Interviewer: The target is an anti-anti-sigma factor from Amycolatopsis, possibly one domain of it.
Target sequence: MTVHPKAAPPGPGRAARVATRIGAGTVTVSVSGRLDQAGDAAVAEHLAEARRLCWGLLTVDLTGCEGLGEAALTAVREAGENAAAEGFRLSVAAGGPGIRAALDALSVRHTPAPATAGTPGVAVRVCVSRDCERRGDTAHPRHSYPFAEPGRPGQRLPSAV
Starting minibinder: MSVEEEFEKWKKRVKEFFERIKEFLKKNGYLDEEDFISDEELDKELEASKQSFKEEKEEFKKNQ

The predicted pose of the binder on its target:
């Protein structure tokens, strides 16, 4: 995904991003960067709430994530346990070897790419973290990060301010 | 309950999800409130998804 770059971001590792895309019966939570303890707790809360919106597929896309703490990892495991009990699917995608090892230690299945590139039909996309490079709001990120996939019918990333 | 009532409840839950997550992320220094869409824009996007919600919910019920 990230193919790049030579330009090192100023203030690295502190500007983690969490994005959530909500469709009809589907939710995708994407995490990139490195989370501190507060961010780890935020991801855990994200996942706990996302389960209440799903009846089809919950996707946790960690392909851009460099590490999760105990709270978020526990929340991922609990989502998998609840998916079986509640009848929705959980898909976890992980790219980095550190995150894969952590998931293996918790017996959480994962794939190299997220289960779906987009939601069939029309979906509401709700992004809780946008492109920080456009705003500079977390002090320094200047790099691109994954967005919801382009080209899906009828979808637009909300962008009002 | 009707699909219309289910849609209204779902919209409310999505808005509550956004507010809760936004508060947690902002309190802990992860997100700037300016990176979130307005409540009006969110509501507009959710209303635009009403037909898709109905179709997906009915399809899910048929497959239970």
């Amino acid at each position: 995904m990230t193919v790049h770059p030579k330009a090192a971001p100023p203030g690295p590792g502190r500007a983690a991003r969490v994005a959530t895309r909500i469709g009809a019966g589907t939710v995708t939570v994407s995490v990139s960067g490195r989370l501190d303890q507060a961010g780890d707790a935020a991801v855990a809360e994200h996942l706990a709430e996302a389960r209440r919106l799903c009846w089809g597929l919950l996707t946790v896309d960690l392909t851009g994530c460099e590490g999760l703490g105990e709270a978020a990892l526990t929340a991922v495991r609990e989502a998998g346990e609840n998916a079986a009990a509640e009848g929705f699917r959980l898909s976890v995608a992980a790219g980095g070897p550190g995150i894969r090892a952590a998931l293996d230690a918790l017996s959480v299945r994962h794939t190299p790419a997220p289960a779906t590139a987009g939601t069939p039909g029309v979906a509401v996309r709700v992004c809780v973290s946008r492109d920080c490079e456009r705003r500079g709001d977390t002090a320094h990120p200047r790099h691109s990060y994954p967005f919801a996939e382009p080209g899906r019918p009828g979808q637009r990333l909300p962008s009002a301010v | 309950m009707s699909v219309e009532e289910e849609f209204e409840k779902w919209k409310k839950r999505v808005k509550e999800f956004f507010e809760r997550i936004k508060e947690f992320l902002k309190k802990n220094g992860y997100l700037d409130e300016e990176d979130f869409i307005s409540d009006e824009e969110l509501d507009k996007e959710l209303e635009a998804s009403k037909q898709s919600f109905k179709e997906e919910k009915e399809e899910f019920k048929k497959n239970q």
The structures here are computed models, and the effects on binding are predictions from them that no experiment has yet tested. The first mutant carries Tyr30→Lys and Leu46→Thr. What did the old residues do?

Designer: Tyr30, in the loop between the binder's two helices, hydrogen-bonds to the target's Asp36 and rests on Asp36 and Ala38. Leu46, in helix 2, has no steady contact. The pair is predicted to be helpful, a plain gain, so both substitutions enter the current lead. Lys30 forms a salt bridge with the target's Asp36, and Thr46 reaches Val122. Opposite charges probably suit position 30, but the whole pose shifts and the two changes are not separated.

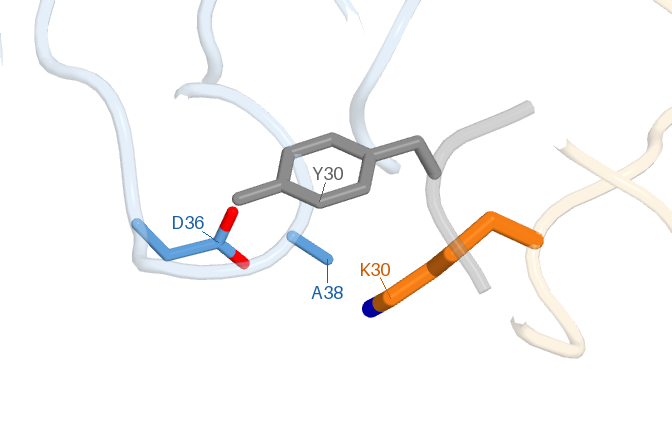
Close-up of Tyr30→Lys with the old binder laid onto the new pose, showing target residues Asp36 and Ala38; the old side chain is gray, the new one orange and the target blue. Throughout, dashed lines are the polar contacts of just the one model drawn; the text counts only contacts that most of the models share.

Interviewer: Next, Leu25→Tyr alone, in helix 1. What was the leucine touching?

Designer: Very little: it only grazes the target's Ala42 and Val126. With tyrosine there, predicted affinity rises by a large margin, and the substitution is kept. Tyr25 lies against Ala42, His46, Val126 and Val128 and hydrogen-bonds to His46. A likely reason is that tyrosine offers both a broad aromatic face and a polar hydroxyl, where leucine has only a small greasy side chain. The gain comes even though Lys30 loses its salt bridge with Asp36.

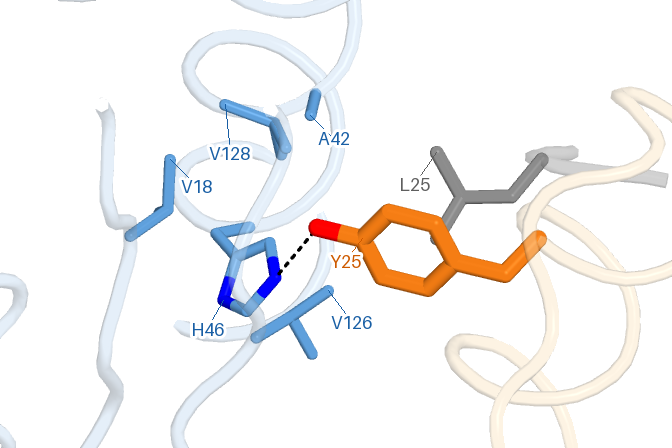
Close-up of Leu25→Tyr with target residues Val18, Ala42, His46, Val126 and Val128.

Interviewer: Then three together: Ile21→Met, Ile37→Pro and Ser52→Asp.

Designer: Ile21, in helix 1, lies against the target's Glu45, His46 and Glu49. Ile37, in the loop, leans on His143, and Ser52, in helix 2, has no steady contact. This mutant is predicted to be helpful, again plainly, and all three changes join the current lead. Met21 keeps the same three neighbors, while Pro37 and Asp52 make only slight contact with Ala123 and Ala24. Methionine's flexible chain may fit well there, but nothing isolates its share. Elsewhere, Lys30 now hydrogen-bonds to the backbone of the target's Ser129.

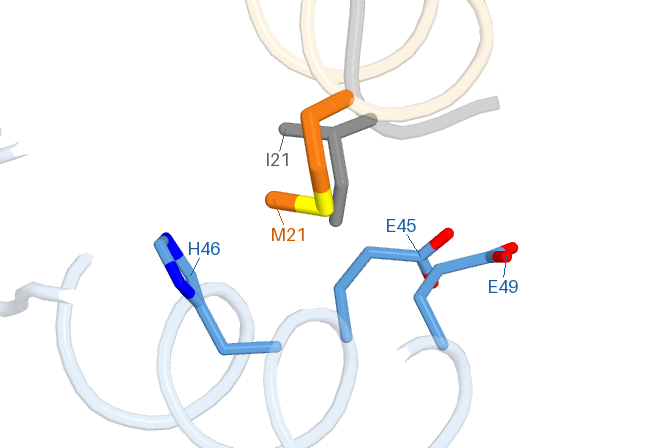
Close-up of Ile21→Met with target residues Glu45, His46 and Glu49.

Interviewer: Now helix 2, with Ser49→Leu and Glu56→Lys.

Designer: Ser49 just grazes the target's Ala24, and Glu56 rests on Ala24 and Trp55. The double mutant is predicted to be harmless, with no real change, so the lead stays as it was. Leu49 gains Pro120 and Gly121, while Lys56 keeps Trp55 but loses Ala24. The small gains and losses may simply offset each other.

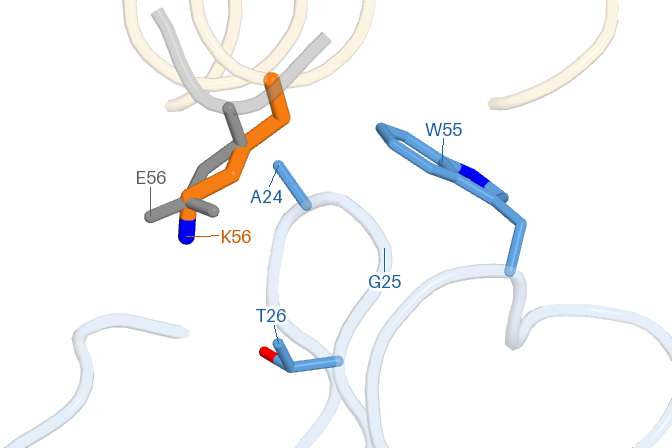
Close-up of Glu56→Lys with target residues Ala24, Gly25, Thr26 and Trp55.

Interviewer: What about Phe60→Tyr, near the end of helix 2?

Designer: Phe60 lies against the target's Trp55. Here too the substitution looks harmless, and it is not carried forward. Tyr60 still meets Trp55, presumably because it keeps the aromatic ring.

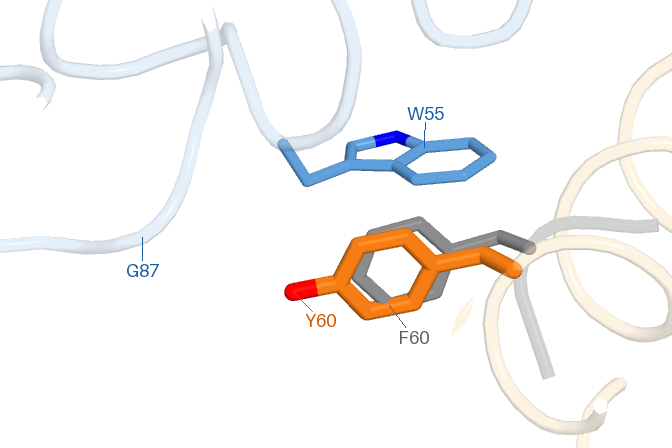
Close-up of Phe60→Tyr with target residues Trp55 and Gly87.

Interviewer: At the other end of the binder, Trp10→Ser in helix 1?

Designer: Trp10 makes only light contact, spread over the target's Ile22, Gly23, Ala24, Leu53 and Trp55. Even so, predicted affinity falls, and the lead keeps its tryptophan. Ser10 has no steady contact, the pose shifts, and the binder's Phe53, Glu56 and Lys57 all lose Trp55. Serine is probably too small and polar to replace that broad hydrophobic surface.

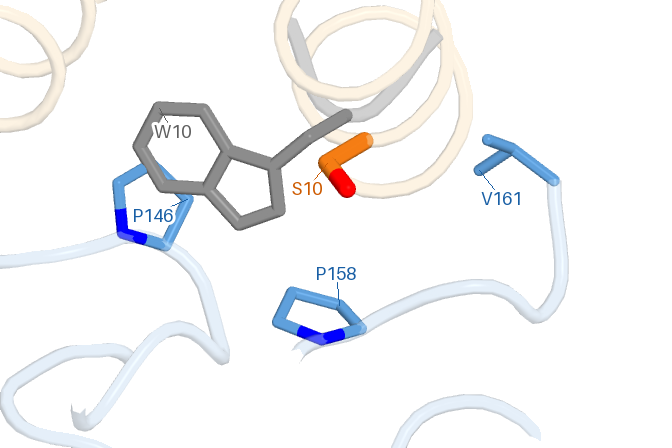
Close-up of Trp10→Ser with the old binder laid onto the new pose, showing target residues Pro146, Pro158 and Val161.

Interviewer: The next mutant combines Phe36→Leu, Lys44→Gln and Lys57→Arg.

Designer: Phe36, in the loop, sits on the target's Val124; Lys44, in helix 2, touches nothing steadily; Lys57, also in helix 2, lies along Trp55. Together the changes are predicted to be harmful, and none is kept. Leu36 moves to Val126, Gln44 stays free, and Arg57 holds on to Trp55. The binder's Phe18 also loses Val122 and Ala123 as the pose shifts. Leucine's smaller, non-aromatic side chain may be part of the problem, though the blame can't be assigned.

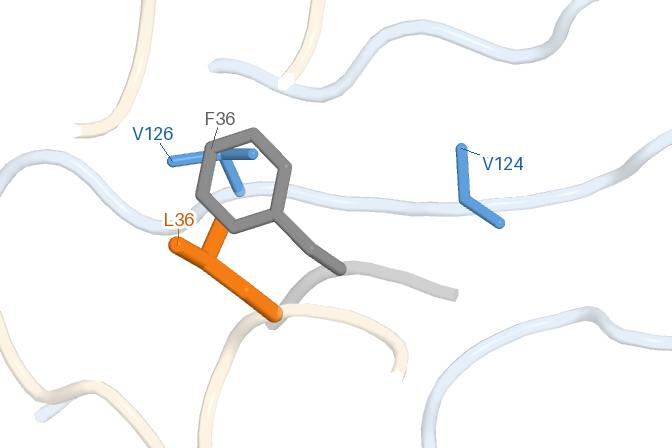
Close-up of Phe36→Leu with target residues Val124 and Val126.

Interviewer: Position 57 again, now alone: Lys57→Glu.

Designer: The lysine's contact is with the target's Trp55. Reversing its charge is predicted to be harmful, so Lys57 stays. Glu57 touches nothing steadily, the pose shifts, and the binder's Phe53, Glu56 and Phe60 leave Trp55 as well. A likely factor is that a shorter, negative side chain is a poorer partner for an aromatic ring than a long, positive one.

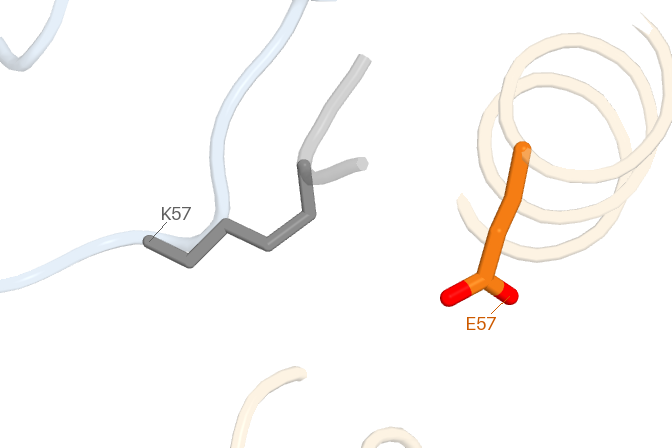
Close-up of Lys57→Glu with the old binder laid onto the new pose, where no target residue is close enough to be drawn.

Interviewer: Next come Trp10→Ser, Lys44→Trp and Glu45→Met in one mutant.

Designer: Trp10 has the same light contacts as before, Lys44 has none that are steady, and Glu45, in helix 2, rests on the target's Val122. Predicted affinity falls by a large margin, and the lead is unchanged. Trp44 finds Pro141 and Arg142, and Met45 adds Ser144 to Val122, but Ser10 is left without steady contact. Since Trp10→Ser is predicted to be harmful by itself, it probably contributes here; the other two remain unseparated.

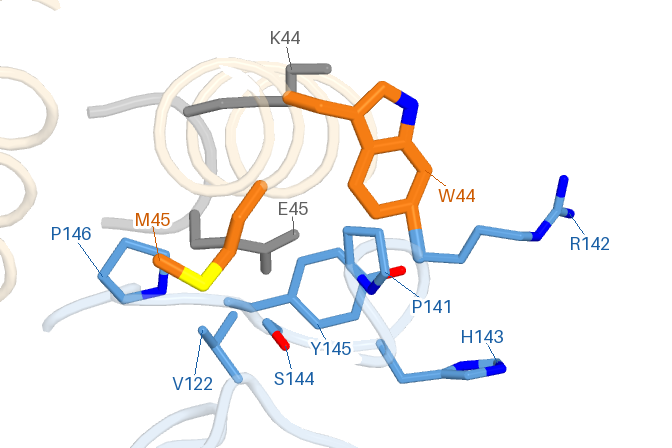
Close-up of Glu45→Met and Lys44→Trp with target residues Val122, Pro141, Arg142, His143, Ser144, Tyr145 and Pro146.

Interviewer: And Phe53→Tyr with Phe60→Tyr, both in helix 2?

Designer: Phe53 lies against the target's Ala24 and Trp55, and Phe60 against Trp55. This pair is predicted to be very harmful, and both phenylalanines stay. Tyr53 merely brushes Phe147, Tyr60 has no steady contact, and the pose shifts. Because Phe60→Tyr alone looks harmless, suspicion falls on position 53 or on the combination. An added hydroxyl may be unwelcome in that greasy contact.

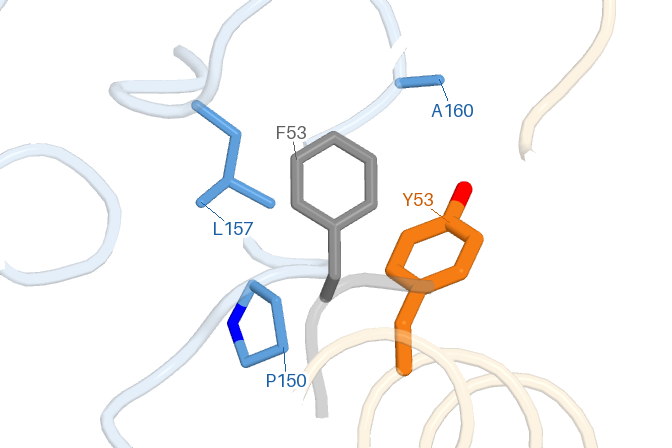
Close-up of Phe53→Tyr with the old binder laid onto the new pose, showing target residues Pro150, Leu157 and Ala160.

Interviewer: How about Phe17→Ile, in helix 1, with Phe60→Val?

Designer: Phe17 fits against the target's Thr20, Ile22, Glu49 and Leu53; Phe60 is the one on Trp55. The mutant is predicted to be harmful and is set aside. Ile17 keeps only Glu49 and Leu53, and Val60 hardly meets Trp55. Both replacements are smaller and lack a ring, which probably leaves less surface in contact, though the two effects can't be told apart.

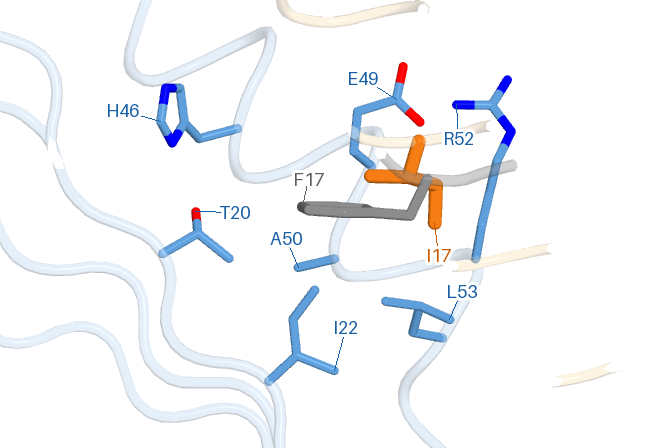
Close-up of Phe17→Ile with target residues Thr20, Ile22, His46, Glu49, Ala50, Arg52 and Leu53.

Interviewer: Now Phe18→Tyr, Tyr25→Met and Glu45→Met.

Designer: Phe18, in helix 1, covers the target's Ile22, Val122, Ala123 and Val124. Tyr25 has its hydrogen bond to His46 and its contacts with Ala42, His46 and Val126, and Glu45 rests on Val122. The predicted drop is large, and nothing is carried forward. Tyr18 only grazes Val124, Met25 only grazes Val128, and Met45 has no steady contact. Methionine cannot replace tyrosine's ring and hydroxyl, a likely part of the loss, but the three changes came together and the pose shifts.

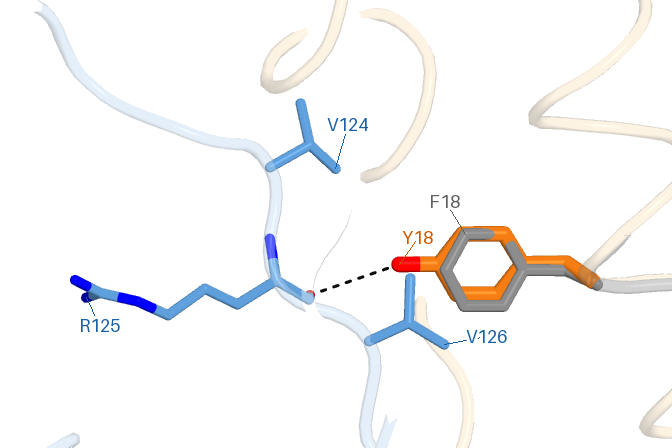
Close-up of Phe18→Tyr with the old binder laid onto the new pose, showing target residues Val124, Arg125 and Val126.

Interviewer: One change in helix 1 next: Phe24→Met.

Designer: Phe24 lies on the target's Ala42 and Glu45. Predicted affinity falls, so phenylalanine remains. Met24 keeps Glu45 but loses Ala42, and the binder's Tyr25 loses its contact with Ala42 and His46. The flat aromatic ring probably covers this patch better than a thin, flexible chain.

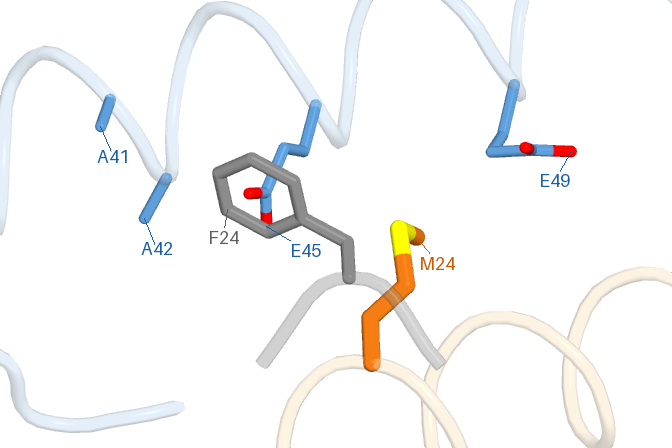
Close-up of Phe24→Met with target residues Ala41, Ala42, Glu45 and Glu49.

Interviewer: Then Arg20→Tyr, Phe36→Ile and Lys57→Trp?

Designer: Arg20, in helix 1, forms a salt bridge with the target's Glu49, although Arg52, with the same charge, is close by. Phe36 sits on Val124, and Lys57 on Trp55. The trio is predicted to be harmful, and the lead holds. Tyr20 hydrogen-bonds to Glu45 and touches Glu49, Ile36 only skims Val124 and Val126, and Trp57 stays on Trp55. Losing the salt bridge may matter, but no single change can be blamed.

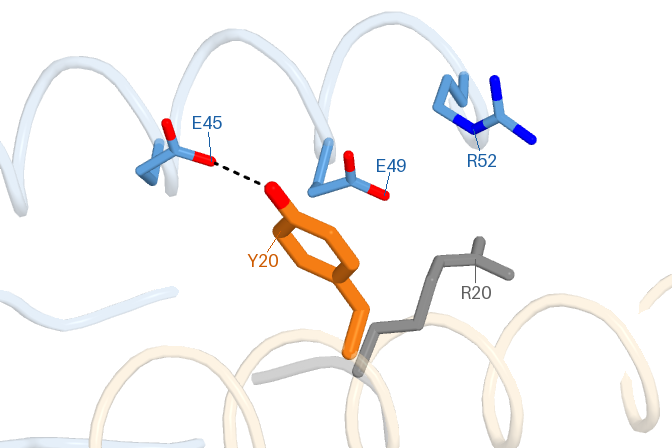
Close-up of Arg20→Tyr with target residues Glu45, Glu49 and Arg52.

Interviewer: Back to the loop, with Glu34→Gln.

Designer: Glu34 has no steady contact with the target, and neither does Gln34. The substitution is predicted to be harmless and is not adopted. That fits a side chain that takes little part in binding, even though Lys30 loses its hydrogen bond to the backbone of Ser129.

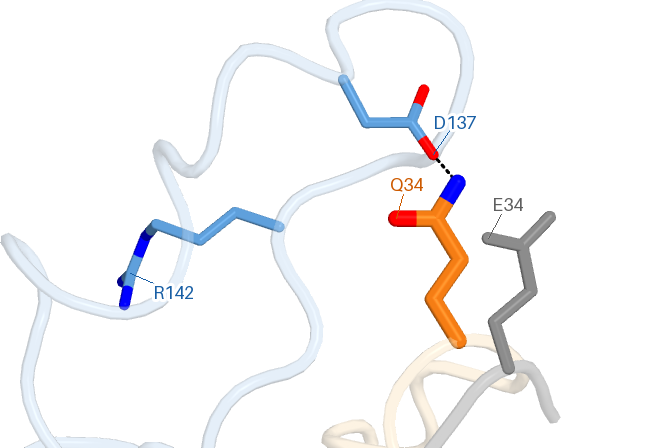
Close-up of Glu34→Gln with target residues Asp137 and Arg142.

Interviewer: And Glu34→Gly together with Glu41→Lys, in helix 2?

Designer: Neither glutamate has a steady target contact, and neither replacement gains one. Predicted affinity stays about level, so the lead stands. With both positions off the interface, charge and size seem to matter little there.

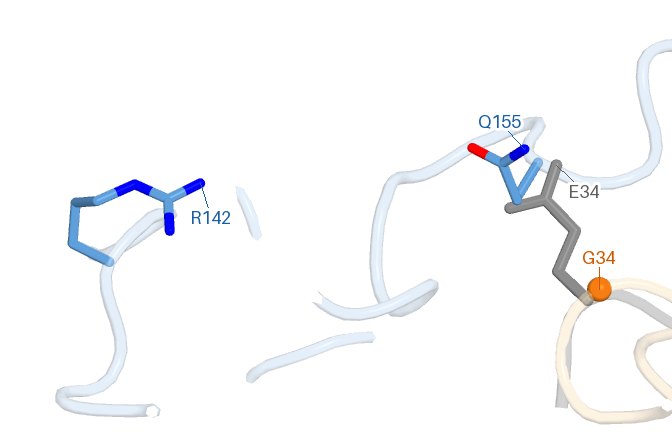
Close-up of Glu34→Gly with target residues Arg142 and Gln155.

Interviewer: So which design finishes best?

Designer: The mutant that added Ile21→Met, Ile37→Pro and Ser52→Asp to Tyr30→Lys, Leu46→Thr and Leu25→Tyr. Its predicted gain over the starting design is large.
Final design: MSVEEEFEKWKKRVKEFFERMKEFYKKNGKLDEEDFPSDEELDKETEASKQDFKEEKEEFKKNQ

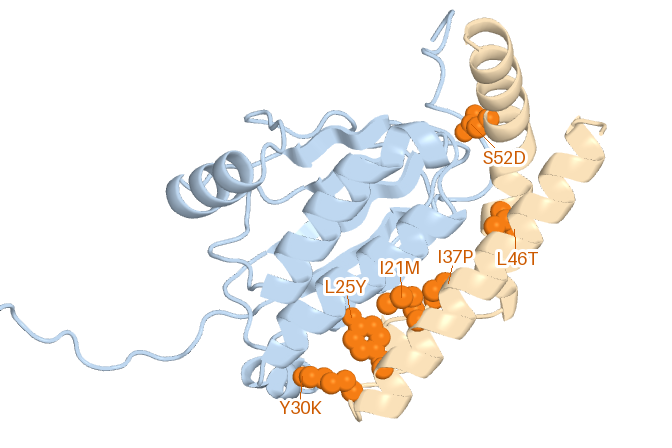
The whole final complex, with the target in pale blue, the binder in pale orange and the side chains that differ from the start as orange spheres.

Interviewer: What does this target want from a binder?

Designer: The predictions favor a mostly greasy, aromatic helix 1 with a few well-placed polar groups. The clearest single lesson is tyrosine at 25, which combines ring contacts with a hydrogen bond to the target's His46. Phenylalanine at 24 is favored over methionine, and tryptophan at 10 over serine, light as its contacts look.

Phenylalanines at 17, 18 and 36 cover the target's hydrophobic residues, and every mutant that replaces one is predicted to be worse, though always alongside other changes. The same doubt covers Arg20, which pairs with Glu49, and Glu45, which rests on Val122.

Around the target's Trp55, the predictions favor a long, positive side chain at 57 over a negative one, and an aromatic one at 60, where phenylalanine and tyrosine seem interchangeable on their own. Phenylalanine at 53 looks safer than tyrosine, although that was seen only in a pair. Lysine at 30 and methionine at 21 belong to helpful combinations, so their own shares are unknown.

What to avoid, then, is shrinking the aromatic contacts or putting negative charge at 57. Position 34, which has no steady contact, looks free to vary.